Designing a minibinder against a Chloroflexota acyltransferase

The site on this acyltransferase from Chloroflexota poses a problem of mixed chemistry. Its helices present a greasy surface rich in leucine, isoleucine and alanine, with positively charged arginines alongside, so a binder has to cover the hydrocarbon while accommodating the charges.

Target sequence: MELPPTESRKARCQTFPSAGEHAALWYFPQLTGGTLRVLRNALCIYAARIAPGFGIKRALLRLTGAQIAPHAAIGLGVTLDIFFPQDITIEDDATVGYNTTILAHEFMRYEWRRGPVRICRGATIGANCTVLPGVIVGEGATVSAMSLVNRDVPPGAFVGGVPIRLLRKS

Starting minibinder, 71 residues: MDFFDKEELVEELKDFQKEFIELMKEDGVDPEDIKEFEELMDKLIEAVENDGSPEEIYKGFKELINFFKER

A model of the two together, with the target as the first chain:
């Protein structure tokens, strides 16, 4: 009926103060396992954006530690989080539309957070969406194109907008 | 100061090559494509390991990008 509050996704995240006087991003090597790990993730993820073959695309994303099921359909231009891709799960028969971004982190001026994202079985995320850390998009749910997914989407729900709202009409 | 040294980079490239080949096999990628990738990676790793010029190393990365764009 109503969408879960944003507190649900935030409860799945861990929040930390910045590691020093500067914005949290400045300290990413110590937060992420090192600069080489992030570079490898970034290269894999950006190569996957342009690879049209599902096999090569899936293999690139899995190399980062992301959990991508065999029948996940991931469109061109999809960007997974380069810092914590291992926190992202995309289950079987899920579809992620063109140019959608899935984030597992938020780096801010005085703090940062990290949280898992799960795109459940058979869920469909439209093109050009942004999914925030800690979100679960429920089984068979549909997210309309151009949406900010800032809260959980219940199984079978149809949502859209910036931020998402429940869409009732078919 | 560097973020990493040559030996660390070579090790990471070799790990990438090995792990990606296994995932490509698992995911049903054409064996001829896997062989081409392996050869491109061997060439890049050799260039880095033997202190190849920045131009040689860039060329190796460019060939890998084209490999992905075509597949």
């Amino acid at each position: 009926m109503e969408l879960p509050p944003t507190e649900s996704r935030k409860a799945r995240c861990q929040t930390f103060p910045s590691a020093g006087e500067h914005a949290a991003l400045w300290y990413f090597p110590q937060l992420t396992g090192g600069t080489l790990r992030v570079l490898r993730n970034a290269l894999c993820i950006y190569a996957a954006r342009i690879a049209p073959g599902f096999g090569i695309k899936r293999a690139l994303l899995r190399l980062t530690g992301a959990q991508i099921a065999p029948h996940a359909a991931i469109g061109l231009g999809v960007t997974l989080d380069i810092f914590f891709p291992q926190d992202i799960t995309i289950e079987d028969d899920a579809t992620v539309g063109y140019n959608t971004t899935i984030l597992a982190h938020e780096f801010m001026r005085y703090e940062w957070r990290r949280g898992p994202v799960r795109i459940c079985r058979g869920a469909t995320i439209g093109a050009n969406c942004t999914v925030l850390p800690g979100v679960i998009v429920g089984e068979g749910a549909t997210v309309s194109a151009m949406s900010l997914v800032n809260r959980d989407v219940p199984p079978g729900a149809f949502v859209g907008g910036v931020p998402i709202r429940l869409l009732r009409k078919s | 100061m560097d973020f990493f040294d040559k030996e660390e980079l070579v090790e990471e490239l070799k790990d990438f090559q090995k792990e990606f080949i296994e995932l490509m096999k698992e995911d049903g990628v054409d064996p001829e494509d896997i062989k081409e990738f392996e050869e491109l990676m061997d060439k890049l790793i050799e260039a880095v390991e033997n202190d190849g010029s920045p131009e040689e190393i860039y060329k190796g990365f460019k060939e890998l990008i084209n490999f992905f764009k075509e597949r």

All structures and binding changes described here came from computational prediction, and none was measured in the lab.

In the starting model, the binder's first helix laid Phe16, Phe20 and Leu23 across the target's Cys44, Ala59, Leu60 and Leu63. On the same helix, Glu12 and Glu19 paired with target Arg40, while Glu26 and Asp27 met the target's Arg58 and Arg62 cluster. The binder's third helix covered target Ala47, Ile50 and Ile56. Each mutant was made from the current lead and compared with it.

With M24L, the binder was expected to bind less tightly. Met24, in the first helix, only grazed target Ile56 and Ala59. Leucine sat against them more fully, but the binder's Asp27 lost its hydrogen bond to the backbone of target Ala59. The branched side chain may have nudged its neighbour out of position.

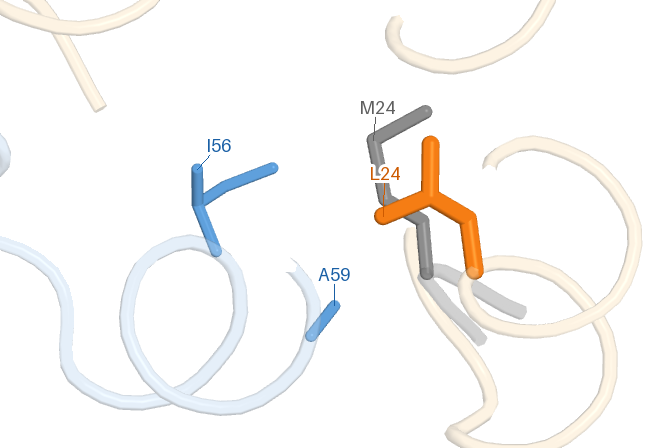
The M24L swap beside target Ile56 and Ala59, with the old side chain in gray, the new one in orange and target residues in blue. Dashes in these pictures mark polar contacts in a single prediction; some don't hold up in repeat predictions, and the text doesn't count them.

When the binder underwent D27W, its complex was predicted to form far less readily. Asp27 had made salt bridges with target Arg58 and Arg62, and the tryptophan mutant could not be placed reliably. A bulky neutral ring was presumably a poor substitute for a carboxylate between arginines.

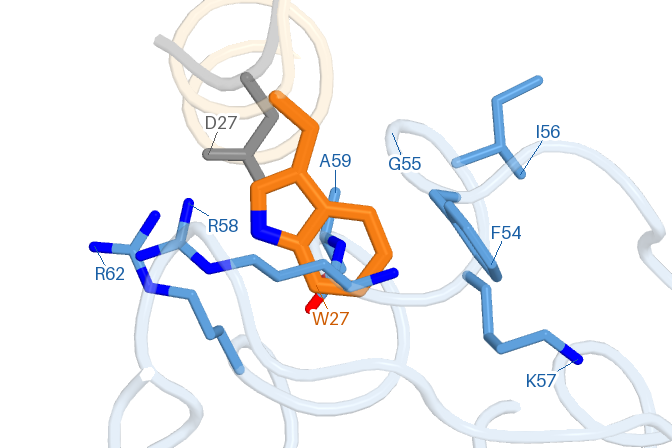
D27W laid onto the earlier design's pose, near target Gly55, Arg58, Ala59 and Arg62.

What happened to predicted binding with F68M was that it went down. Phe68, in the third helix, had rested on target Ala47, Ile56 and Leu60. The mutant's pose was uncertain, but a flexible methionine probably covers that patch less well than a broad ring.

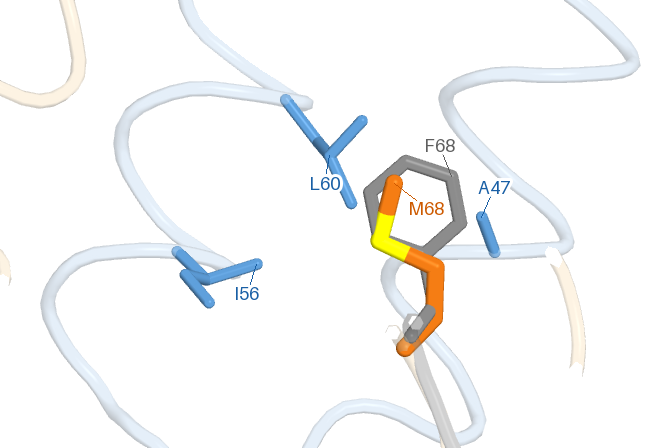
F68M with target Ala47, Ile56 and Leu60.

Once L23W was made, modelled binding was badly compromised. Leu23, in the first helix, had fitted against target Ala59, Arg62 and Leu63. No dependable arrangement emerged for the mutant, and tryptophan may simply have been too large for the space.

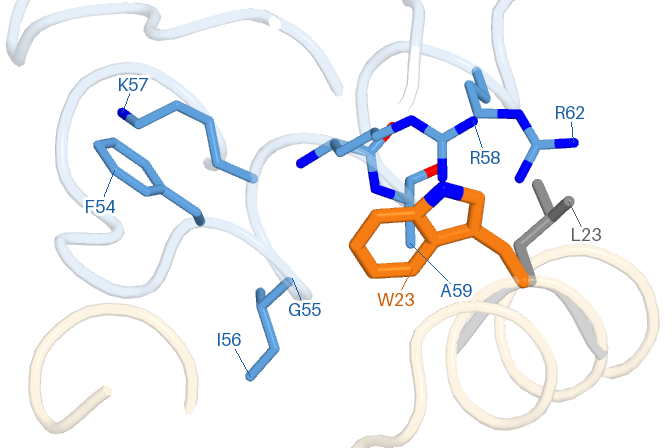
L23W laid onto the earlier design's pose, near target Arg58, Ala59 and Arg62.

For the D27E mutant, the interface was predicted to bind better. Glutamate kept the salt bridges to target Arg58 and Arg62 and the contact with Gly55, and it packed against Ala59 where aspartate had hydrogen bonded to the backbone. The extra methylene probably let the same charge reach the arginines more comfortably. This mutant became the current lead.

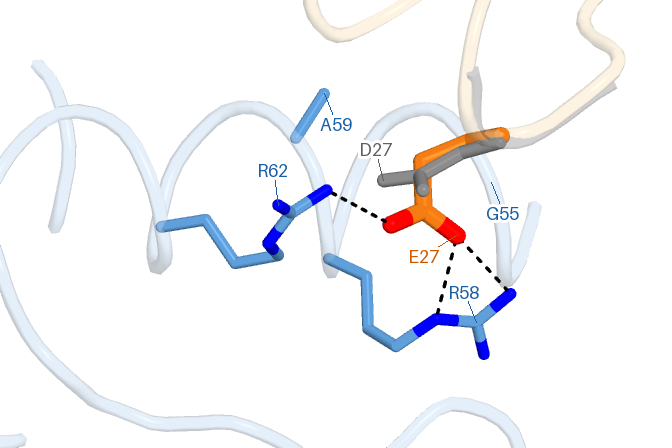
D27E with target Gly55, Arg58, Ala59 and Arg62.

Consider E12R. Relative to the current lead, computed affinity was lowered. Glu12, early in the first helix, had formed a salt bridge with target Arg40, whereas arginine leaned on target Leu36. That contact apparently did not repay the lost charge pairing.

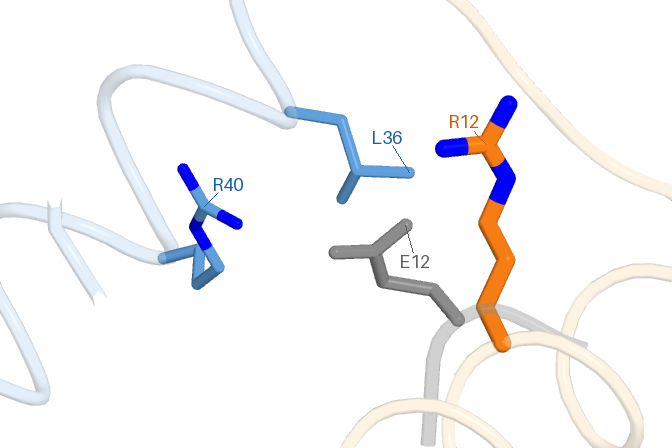
E12R with target Leu36 and Arg40.

With M24N, the binder was expected to bind much less tightly. Methionine's light touch on target Ile56 and Ala59 hardly explains so large a loss, and the mutant gave no trustworthy pose to inspect. Perhaps Met24 also supported the binder's own packing, which a short polar amide would do poorly.

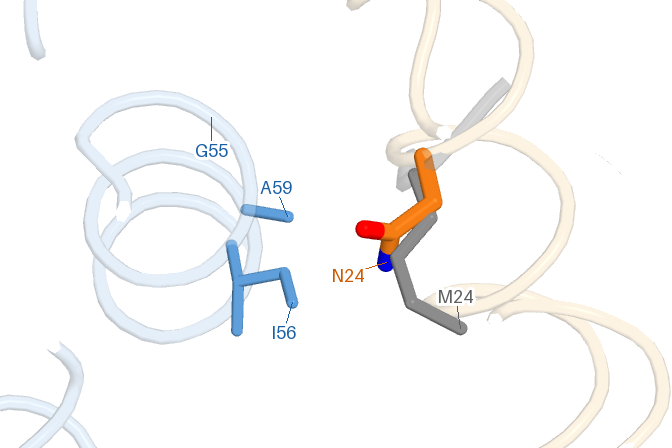
M24N with target Gly55, Ile56 and Ala59.

After F16L, the complex was predicted to form far less readily. Phe16, midway along the first helix, had spanned target Cys44 and Leu63. The leucine mutant found no convincing position, suggesting that this spot needed the ring's reach as well as its hydrophobicity.

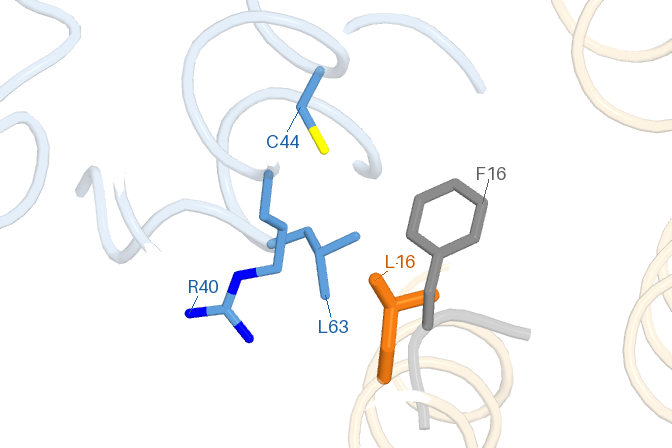
F16L with target Arg40, Cys44 and Leu63.

Predicted binding with K69A essentially stayed put. Alanine touched target Ile50 from the third helix, as lysine had, so the long charged side chain seemed dispensable. Elsewhere, the binder's Phe4 picked up target Thr35 and its Glu8 regained target Leu36, to no clear benefit. The swap was not kept.

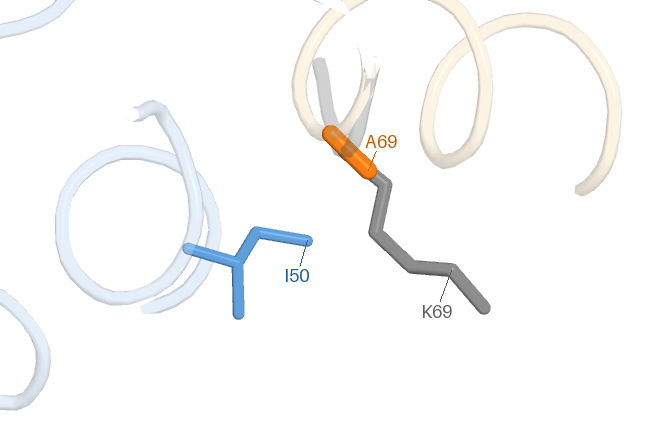
K69A with target Ile50.

When M24K was made, modelled binding was severely compromised. Lysine put a charge where methionine had lain near the nonpolar target residues Ile56 and Ala59, and the complex could no longer be modelled with confidence. Together with the leucine and asparagine results, this suggested a preference for a flexible, unbranched, nonpolar side chain.

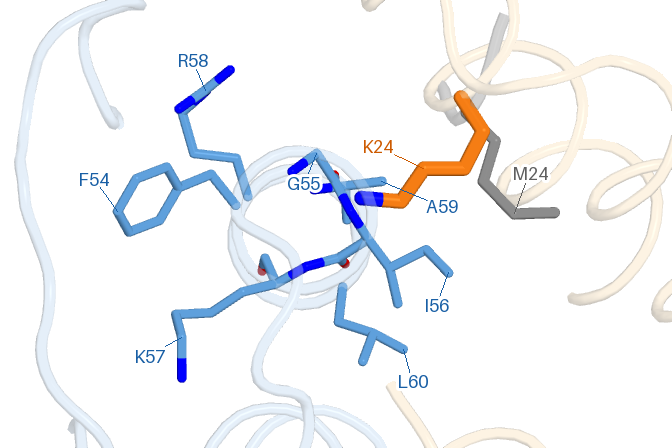
M24K laid onto the earlier design's pose, near target Ile56, Ala59 and Leu60.

For the F68M mutant, now built on the lead carrying Glu27, the interface was predicted to bind far worse. Methionine held on to target Leu60 but gave up the ring's contacts with Ala47 and Ile56. That supported the idea that phenylalanine's breadth let it bridge these neighbouring target helices.

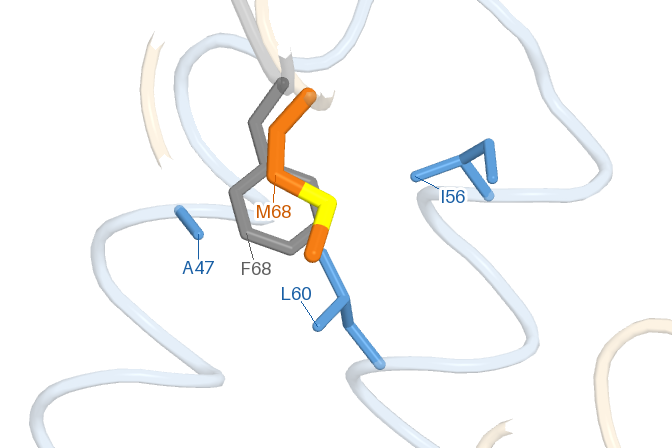
F68M with target Ala47, Ile56 and Leu60.

Take L23R. Against the current lead, expected affinity was lowered. Arginine still lay against target Ala59 and Arg62 but lost Leu63, and the binder's Glu26 lost its salt bridge to target Arg62. The new positive charge may have disturbed that pairing, and like tryptophan, arginine seemed to fit less well than compact leucine.

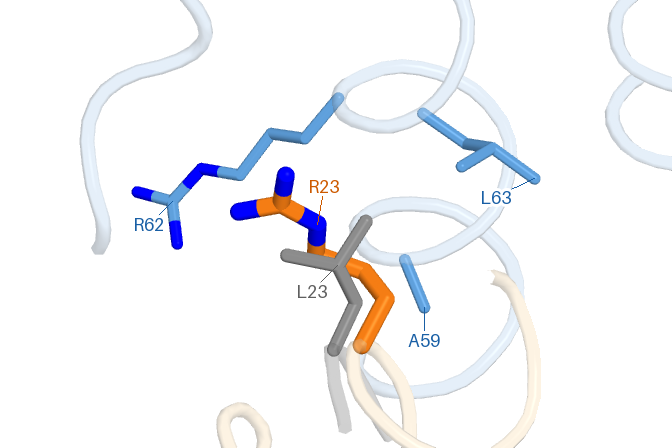
L23R with target Ala59, Arg62 and Leu63.

With I65M, the binder was expected to bind more tightly. Ile65, in the third helix, had only brushed target Ile50. Methionine reached target Leu43, Tyr46 and Ala47, and the binder's Phe16 gained contact with target Arg40. The longer, unbranched chain appeared to claim hydrophobic surface beyond isoleucine's reach, and the current lead became D27E+I65M.

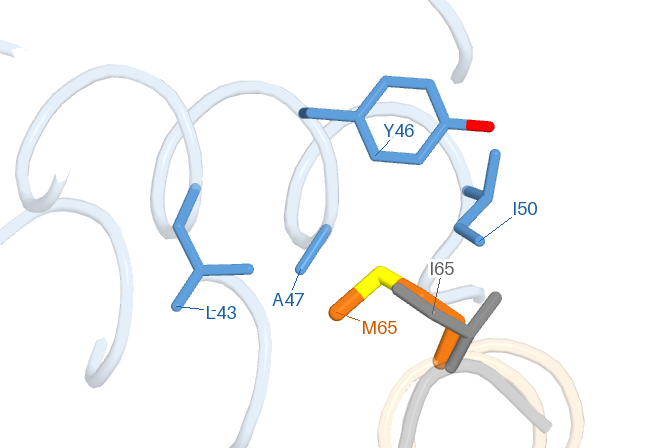
I65M with target Leu43, Tyr46, Ala47 and Ile50.

When the binder underwent E19R, its complex was predicted to form much less readily. Both side chains touched target Leu63 from the first helix, but glutamate's salt bridge to target Arg40 gave way to positive charges sitting close together. That repulsion probably compounded the loss of the bridge.

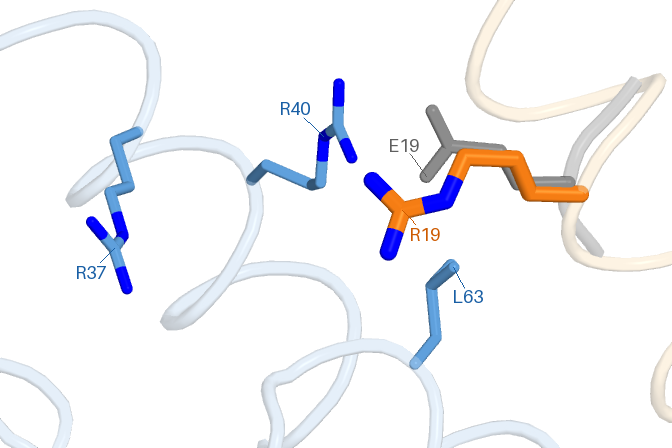
E19R with target Arg37, Arg40 and Leu63.

Computed binding with R71N stayed about where it was. At the binder's C terminus, either residue touched target Ile56 and made a main-chain hydrogen bond to the backbone of target Gly53. Such a bond needs no particular side chain, which likely explains the tolerance. The current lead kept Arg71.

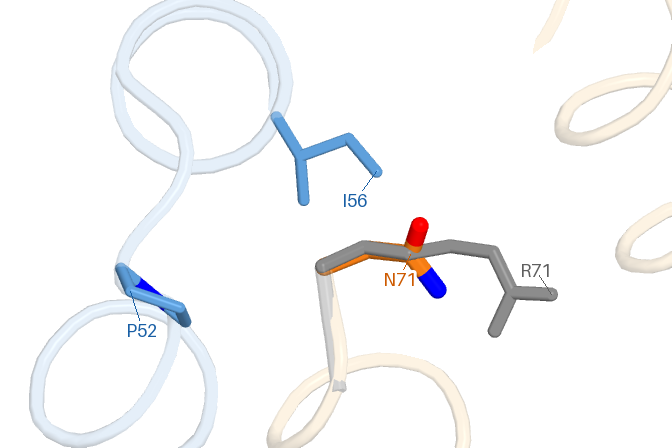
R71N with target Pro52 and Ile56.

Once F20L was made, modelled binding was improved. Leucine met target Ala59, Leu60 and Leu63 from the first helix just as phenylalanine had, so the contacts alone do not explain the gain. The smaller side chain may have settled more easily on this aliphatic patch. The swap was carried forward.

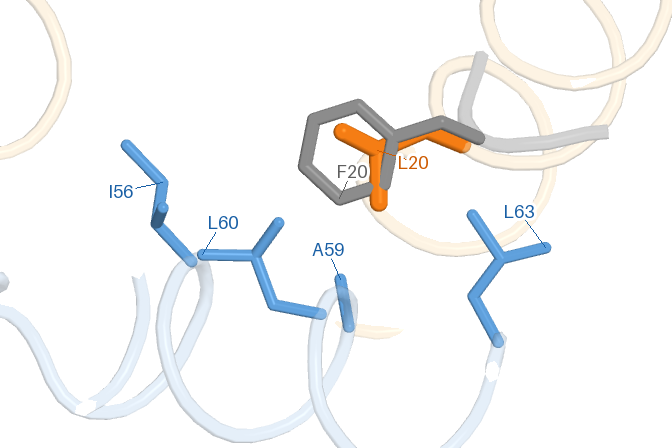
F20L with target Ile56, Ala59, Leu60 and Leu63.

For the E27Y mutant, the interface was predicted to bind far worse. Tyrosine removed the carboxylate that had paired with target Arg58 and Arg62, and the binder's placement became unreliable. As with tryptophan, lost charge, added bulk or both could have been responsible.

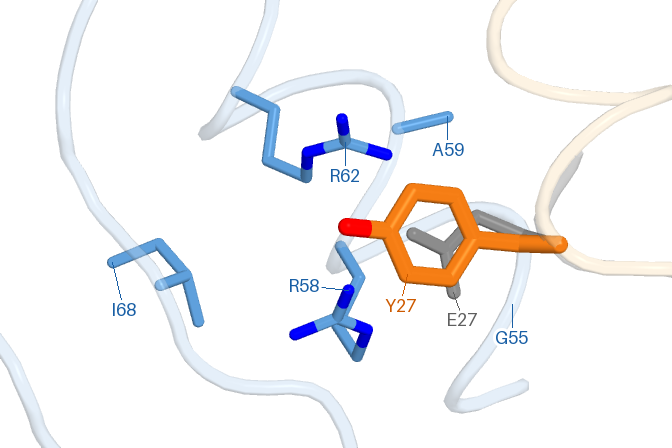
E27Y laid onto the earlier design's pose, near target Gly55, Arg58, Ala59 and Arg62.

The best design overall was F20L+D27E+I65M, which had a confidently modelled interface and was predicted to bind far better than the starting minibinder.

Final sequence: MDFFDKEELVEELKDFQKELIELMKEEGVDPEDIKEFEELMDKLIEAVENDGSPEEIYKGFKELMNFFKER

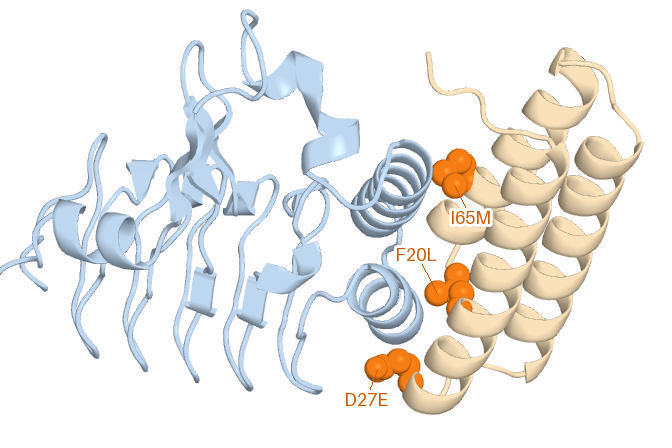
The whole final complex, with the target in pale blue, the binder in pale orange and the side chains of F20L+D27E+I65M as orange spheres.

For this target, the predictions favor a hydrophobic centre with each side chain sized to its patch. On the binder, that means phenylalanine at 16 and 68, leucine at 20 and 23, and methionine at 65 to reach target Leu43, Tyr46 and Ala47. The binder's Met24 is also worth keeping despite its slight contact. Around that centre they favor acids, with binder Glu12 and Glu19 facing target Arg40, and binder Glu27 facing target Arg58 and Arg62. Binder Glu26 also pairs with target Arg62, though it was never varied, while binder positions 69 and 71 each tolerated a smaller, uncharged residue.

The changes to avoid in the binder, by these predictions, are positive charge at 12, 19, 23 or 24, large aromatics at 23 or 27, leucine or asparagine at 24, and trading the rings at 16 and 68 for slimmer side chains.